# Mutating a nanobody against a DUF4325 domain-containing protein

The starting design is a 125-residue nanobody (VHH) that uses its CDR2 and CDR3 loops to meet a bacterial DUF4325 domain-containing protein. Every structure and binding effect described here is computed rather than measured.

Target sequence: MNKKPEIIINIYDYAGSFAENKDVARTIREKYLFPALKEGKHVILDYSKVDSTTQSFTHALISSAIKNFKEDFFNIVSFKSCTETVRDIIGIVTEYMQKHI

Starting nanobody: EVQLVESGGGLVEAGGSLRLSCVASGLTFSSYAMAWFRQVPGQEREFVSHINRDGTFPYYADSVKGRFTISRDNAKNAMYLQMNELKPDDTAVYYCAAGRGLRPMSDSPRSFDFWGQGTQVTVSS

Computed backbone of the complex, before any changes:
Amino acid sequence: MNKKPEIIINIYDYAGSFAENKDVARTIREKYLFPALKEGKHVILDYSKVDSTTQSFTHALISSAIKNFKEDFFNIVSFKSCTETVRDIIGIVTEYMQKHI
Amino acid sequence: EVQLVESGGGLVEAGGSLRLSCVASGLTFSSYAMAWFRQVPGQEREFVSHINRDGTFPYYADSVKGRFTISRDNAKNAMYLQMNELKPDDTAVYYCAAGRGLRPMSDSPRSFDFWGQGTQVTVSS
Repeated sequence: MNKKPEIIINIYDYAGSFAENKDVARTIREKYLFPALKEGKHVILDYSKVDSTTQSFTHALISSAIKNFKEDFFNIVSFKSCTETVRDIIGIVTEYMQKHI
Repeated sequence: EVQLVESGGGLVEAGGSLRLSCVASGLTFSSYAMAWFRQVPGQEREFVSHINRDGTFPYYADSVKGRFTISRDNAKNAMYLQMNELKPDDTAVYYCAAGRGLRPMSDSPRSFDFWGQGTQVTVSS
């Protein structure tokens, strides 16, 4: 099996320790996440130094990617260094999207 | 019944190598993301590596990157961890874990549904 190139997206660099701004999430999605996924790259969403986030930020960041890539999203995207709070929010959003796509 | 059985642990000198195996039964192996975690008594389980369903996306904790290689053989229902340049700090019980493919891959133990019983790796100085 051949490894595909990967990209690391450092959420803290754009959103700070409280990742809540939806416009920032949309920018990350459009400039970094979608281009990487369309090129078939594996993506690491790195939450180092991010203490907390919101459902609205997370929805803006990943929901359209889940809708467009469906099961492949979960095969090619990984979440790194999430606090328990961040992981719980991501879980809520991803479970909601799975039920409604 | 789902079972994950680790093997290949043992005692090795620092700088040495070991290869761990995890053989799965009772599940459709190719539908699961797989991971290795390790644990020292009195500490939380530490992420080592995970690999996606088709084996195309191996990922490693920073502490083992460049020294460890994860792989899987879906035809054999098996996952492997090649461990090179072992250090005393790598001493731990190593656990195989499996998470259903529609879950986000992560370095958190909570992302994984099934666990093996573990295999001891001891690296002597």

Numbering is sequential along each chain, not by an antibody scheme. In CDR2, N52 and R53 hydrogen-bond to the target's N75, while F57 and Y59 cover a patch around the target's I44.

CDR3 runs along a target strand, with M105 making a backbone-to-backbone hydrogen bond to the target's F79 and D107 lying against the target's K80. The rest of the loop reaches the surrounding helices: P104 nestles among the target's F74, F79 and T94, L102 touches the target's E71, and R110 forms a salt bridge with the target's E84.

Each variant is built on the best design so far, called the reference, and compared with it.

## T56R, M105L, S106T

Computationally, the binder carrying T56R, M105L and S106T compares favorably with the starting design. In CDR2, position 56 trades a backbone hydrogen bond to the target's H42 for a salt bridge with the target's D72. In CDR3, L105 gives up methionine's contact with the target's N75 but keeps the backbone bond to the target's F79, and T106 rests against that phenylalanine as serine did.

The binder's P104 also reaches the target's I90, while its H50 and F57 lose touch with the target's S78. The new charge pair may help, but no mutation can take sole credit. All three carry forward into the new reference.

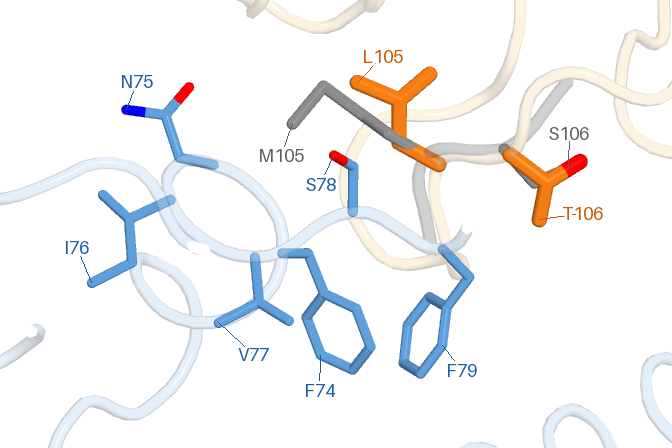
M105L and S106T beside target residues F74 through F79, with old side chains in gray, new ones in orange and the target in blue. Throughout, dashed lines are the polar contacts of just the one model drawn; the text follows the consensus of the predictions, so the two can differ.

## R53N, R103I, L105V

With R53N, R103I and L105V, predicted affinity drops sharply. N53 only grazes the target's N75, which arginine held, and the binder's N52 and D54 lose hydrogen bonds to it too. Position 103 remains peripheral. V105 turns toward the target's F79, C82 and R87, handing backbone pairing with F79 to its loop neighbors. CDR3 seems to slip along the strand as CDR2 loosens.

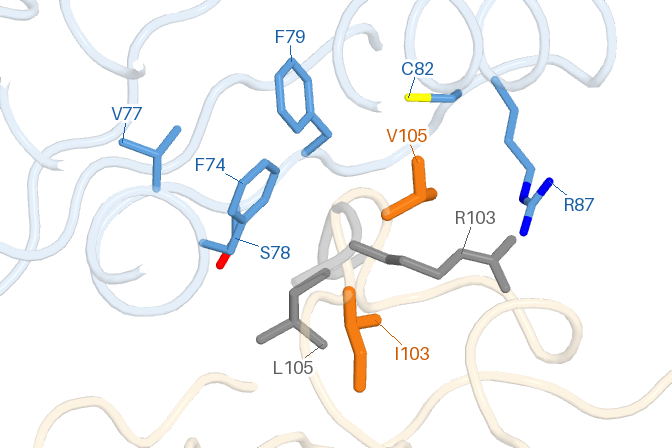
L105V and R103I with target residues F74, S78, F79, C82 and R87.

## G55Y, P58K, T106S

The predicted effect of G55Y, P58K and T106S is strongly negative, and the complex cannot be modelled reliably. The binder's G55 and P58 have no lasting target contact in the reference, but glycine and proline often set a loop's shape, so replacing them may distort CDR2. Serine at 106 is a less obvious suspect, since the starting design accommodates it.

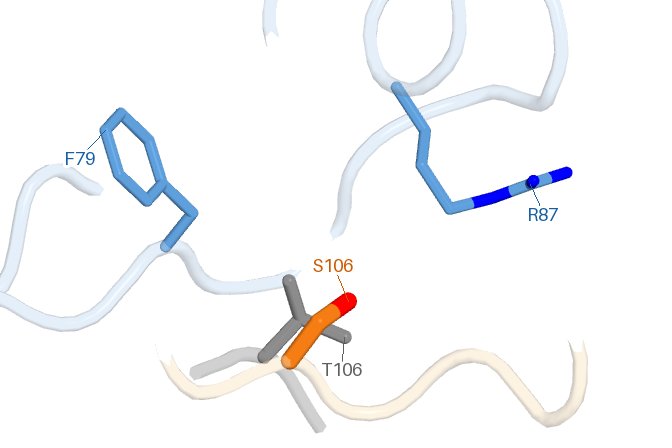
T106S with target residues F79 and R87.

## R56S, T106S, S108T

For the R56S, T106S and S108T variant, we'd expect much weaker binding than the reference's. No dependable placement emerges. Serine at 56 cannot make arginine's salt bridge with the target's D72, position 106 loses a methyl group beside the target's F79, and position 108 gains one near the target's R87. These effects cannot be separated.

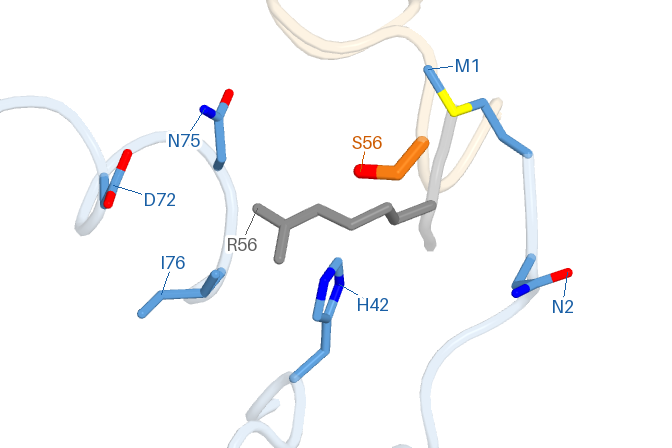
R56S with target residues including H42, D72, N75 and I76.

## R103Y, L105R, R110P

Judged against the reference, R103Y, L105R and R110P reduce predicted binding. Y103 stays marginal, while R105 keeps the backbone bond to the target's F79 and adds a hydrogen bond to the target's S78. Proline at 110 gives up the salt bridge with the target's E84. The nanobody also shifts, and its N52 lets go of the target's N75. The new contacts apparently fail to repay those losses.

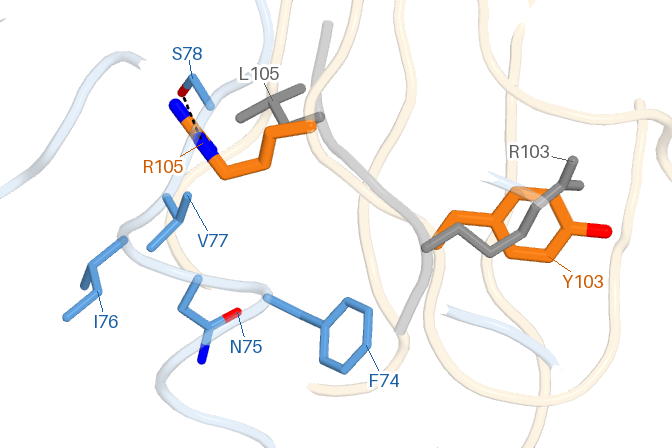
L105R and R103Y with target residues F74 through S78.

## D107I

Computationally, the D107I binder compares very unfavorably with the reference, and its position on the target is uncertain. The reference's aspartate lies against the target's K80, hydrogen-bonds to the backbone of the target's S81, and pairs its own backbone with the target's F79. Isoleucine has no polar side chain to offer that backbone and no charge to complement the lysine, which plausibly explains the loss.

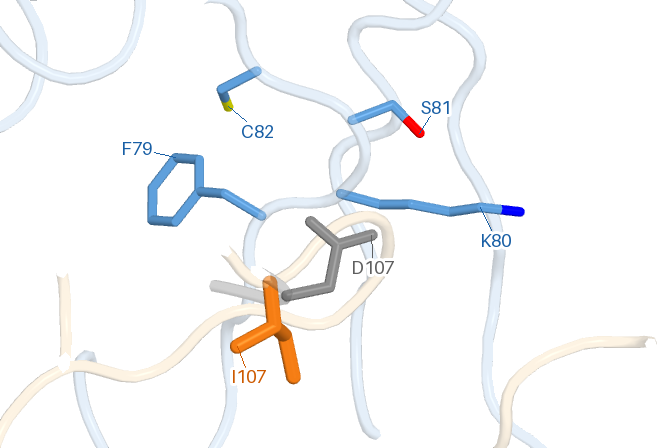
D107I laid onto the earlier design's pose, with target residues F79, K80, S81 and C82.

## G101E, L102V, S111A

G101E, L102V and S111A bring a large loss of predicted affinity. V102 keeps the backbone hydrogen bond to the target's Q98 but no longer reaches the target's E71. E101 makes little contact while bringing negative charge toward that acidic region, and A111 loses a faint contact with the target's R87. A new salt bridge from the binder's R110 to the target's D88 does not appear to compensate.

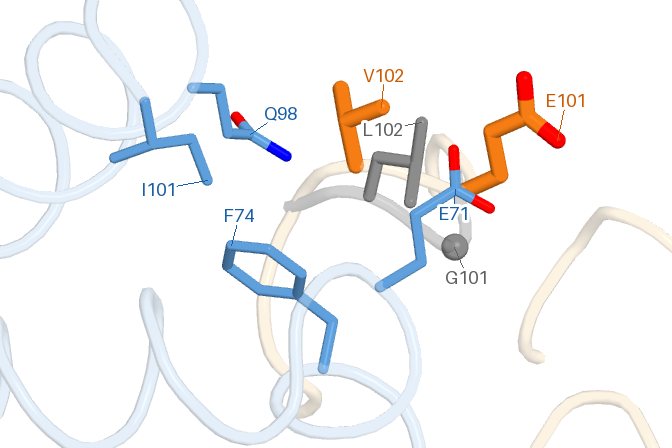
L102V and G101E with target residues E71, F74, Q98 and I101.

## Y59R

The effect of Y59R on modelled binding is strongly negative, with no trustworthy pose. In the reference, this CDR2 tyrosine leans on the target's I44. An aromatic ring makes a good cover for a hydrophobic side chain, and a flexible, charged arginine is probably a poor substitute, particularly with the target's K80 nearby.

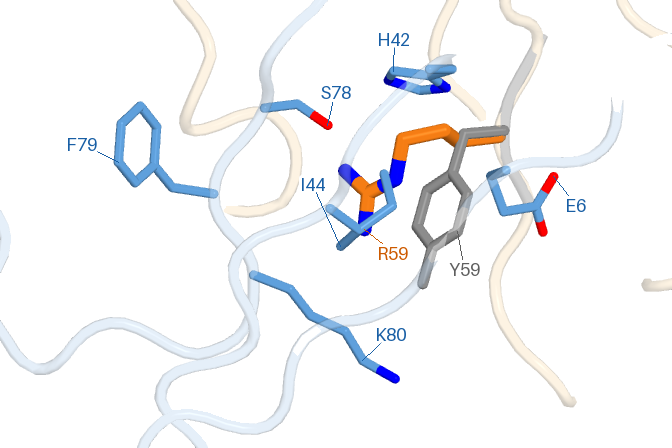
Y59R laid onto the earlier design's pose, with target residues including E6, H42, I44 and K80.

## L102R

For the L102R variant, we'd expect stronger binding than the reference's. Leucine offers the target's E71 only a nonpolar surface, whereas arginine forms a salt bridge with it and preserves the backbone hydrogen bond to the target's Q98. With no other mutation involved, charge pairing is the likely reason. This variant becomes the reference.

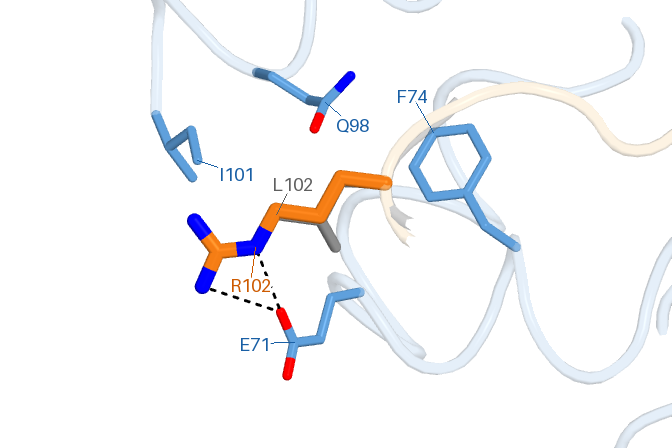
L102R with target residues E71, F74, Q98 and I101.

## R102L, L105F, S108T

Against the new reference, R102L, L105F and S108T greatly reduce predicted binding and leave the pose unresolved. Restoring leucine at 102 removes the salt bridge with the target's E71, but earlier designs dock well without it. That casts suspicion on the bulky F105, which may crowd the target strand, or on T108 beside the target's R87.

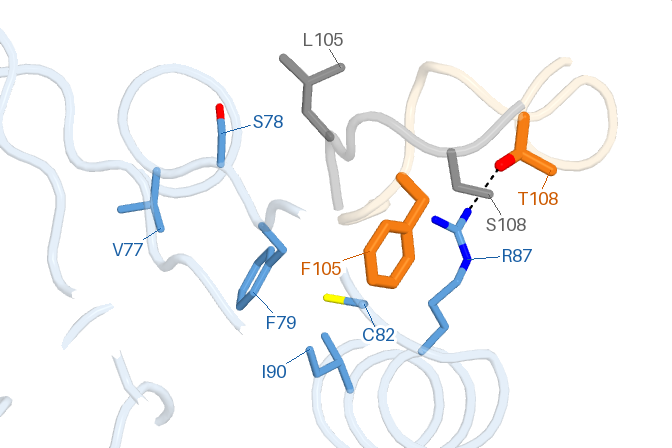
L105F and S108T with target residues including S78, F79, R87 and I90.

## R103N

Computationally, the R103N binder falls far short of the reference, with no convincing placement. The reference's arginine only brushes the target's F74, so direct contacts do not explain the result. Its charge, or its influence on the shape of CDR3, may matter.

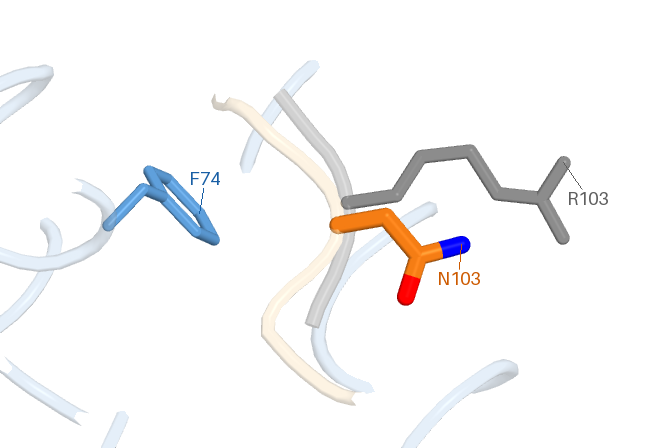
R103N with target residue F74.

## D54Y, G101Y, T106A

With D54Y, G101Y and T106A, predicted affinity falls steeply and the binding arrangement is uncertain. The mutations remove an aspartate that hydrogen-bonds to the target's N75, put a large ring where glycine skirts the target's E71 and F74, and trim a side chain resting on the target's F79. Any of these could contribute.

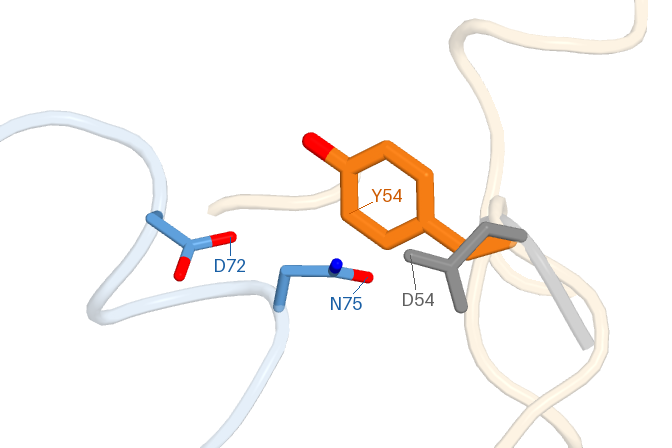
D54Y laid onto the earlier design's pose, with target residues D72 and N75.

## L105I

The predicted effect of L105I is strongly negative, although it merely moves a methyl group. Leucine sits against the target's S78 and pairs its backbone with the target's F79. Isoleucine loses both interactions and faces the target's F79, R87 and I90, while the binder's N52 and R53 lose hydrogen bonds to the target's N75.

This resembles the earlier variant containing V105. Valine and isoleucine both branch at the beta carbon, next to the backbone, which suggests that this shape fits poorly in the original position.

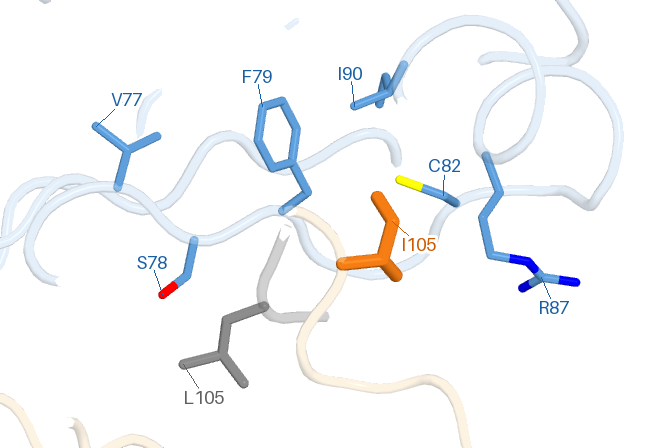
L105I with target residues including S78, F79, R87 and I90.

## N52S, G101D, P104G

For the N52S, G101D and P104G variant, we'd expect far weaker binding, and no reliable pose is found. The binder loses both the asparagine that grips the target's N75 and the proline tucked among the target's F74, F79, I90 and T94. Glycine would leave that hydrophobic patch uncovered and loosen the loop. D101 also adds an acid near the target's E71.

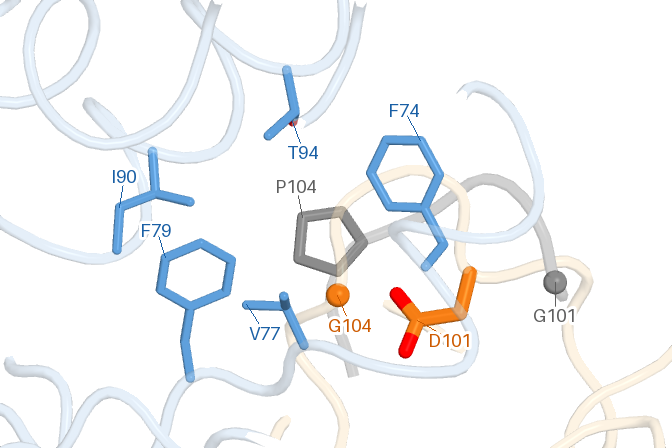
P104G and G101D with target residues including F74, F79, I90 and T94.

## D54E, F57I, S108E

Judged against the reference, D54E, F57I and S108E cause a large reduction in predicted binding. E54 still hydrogen-bonds to the target's N75 but sits near the like-charged D72. I57 keeps contact with the target's H42 and I76, and E108 gains a salt bridge with the target's R87.

However, the nanobody shifts, breaking links from its N52, Y59 and K65 to the target's N75, I44 and E6, respectively. An attractive new charge pair may count for little when established contacts go.

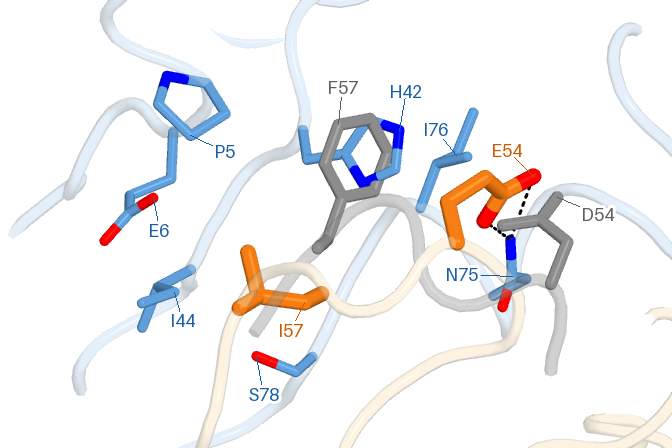
F57I and D54E with target residues including E6, H42, I44, N75 and I76.

## T106V

Computationally, the T106V binder compares very poorly with the reference and has no well-defined pose. Threonine rests on the target's F79, and valine is nearly the same shape but lacks the hydroxyl. Both serine and threonine occur in well-placed designs, so that group may matter, though the target contacts do not show why.

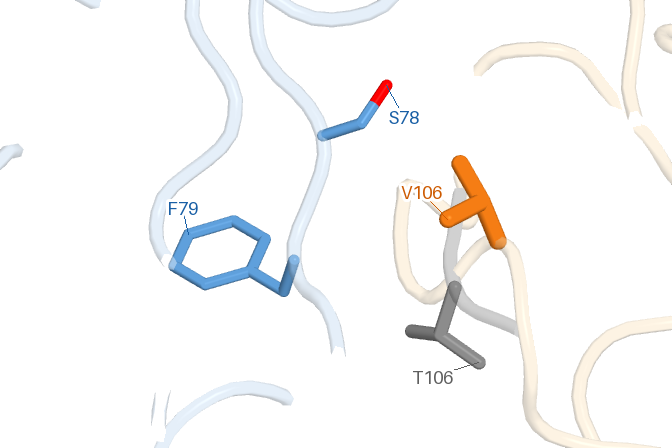
T106V with target residues S78 and F79.

## G99L

G99L gives a gain in predicted affinity. Neither glycine nor leucine at this CDR3 position makes steady contact with the target. The binder's P104 even loses contact with the target's F74, and its D107 loses a backbone bond to the target's F79. The contacts do not explain the gain, though leucine may steady the loop from within. This variant becomes the reference.

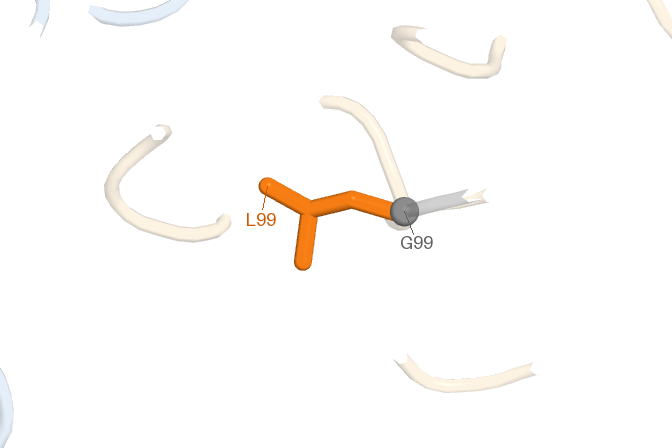
G99L, with no target residue close enough to be drawn.

## D107I with L99 and R102 in place

On this background, the predicted effect of D107I is again strongly negative, and the pose is uncertain. The reference's aspartate no longer pairs its backbone with the target's F79, but still touches the target's K80 and bonds to the backbone of the target's S81. The repeated loss points to the side chain's polar character.

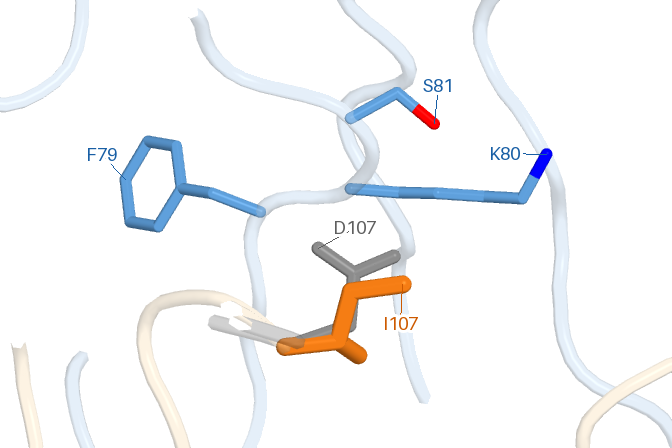
D107I laid onto the earlier design's pose, with target residues F79, K80 and S81.

## The resulting design

The best design carries T56R, G99L, L102R, M105L and S106T. It is predicted to bind far better than the starting nanobody, with a confidently modelled interface.

Final sequence: EVQLVESGGGLVEAGGSLRLSCVASGLTFSSYAMAWFRQVPGQEREFVSHINRDGRFPYYADSVKGRFTISRDNAKNAMYLQMNELKPDDTAVYYCAALRGRRPLTDSPRSFDFWGQGTQVTVSS

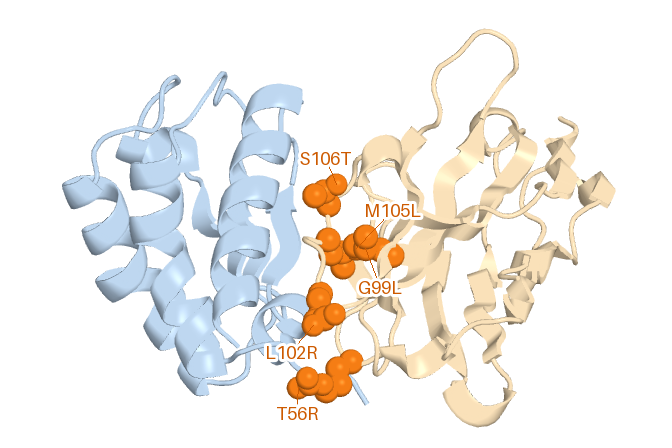
The whole final complex, with the target in pale blue, the binder in pale orange and side chains that differ from the start as orange spheres.

## What this target wants from a binder

The predictions favor a CDR3 that follows the target's S78 to K80 strand. Leucine at binder position 105 preserves backbone pairing with F79, threonine at 106 rests alongside, and proline at 104 covers the target's F79, I90 and T94. Aspartate at 107 suits the target's K80 and S81.

Around that core, they favor complementary charges: binder R102 with target E71, R110 with E84, and framework K65 with E6. R102 has the clearest support. R56 arrives in an improved variant, but its salt bridge with the target's D72 is not among the final contacts.

In CDR2, the favored arrangement keeps polar N52, R53 and D54 around the target's N75, aromatic F57 against the target's H42 and I76, and Y59 over the target's I44. Binder residues L99 and R103 are also preferred, despite little or no direct contact.

The predictions argue against beta branching at binder position 105, valine at 106, isoleucine at 107, arginine at 59 and asparagine at 103. They also discourage new contacts that come at the cost of CDR2's hold on the target's N75.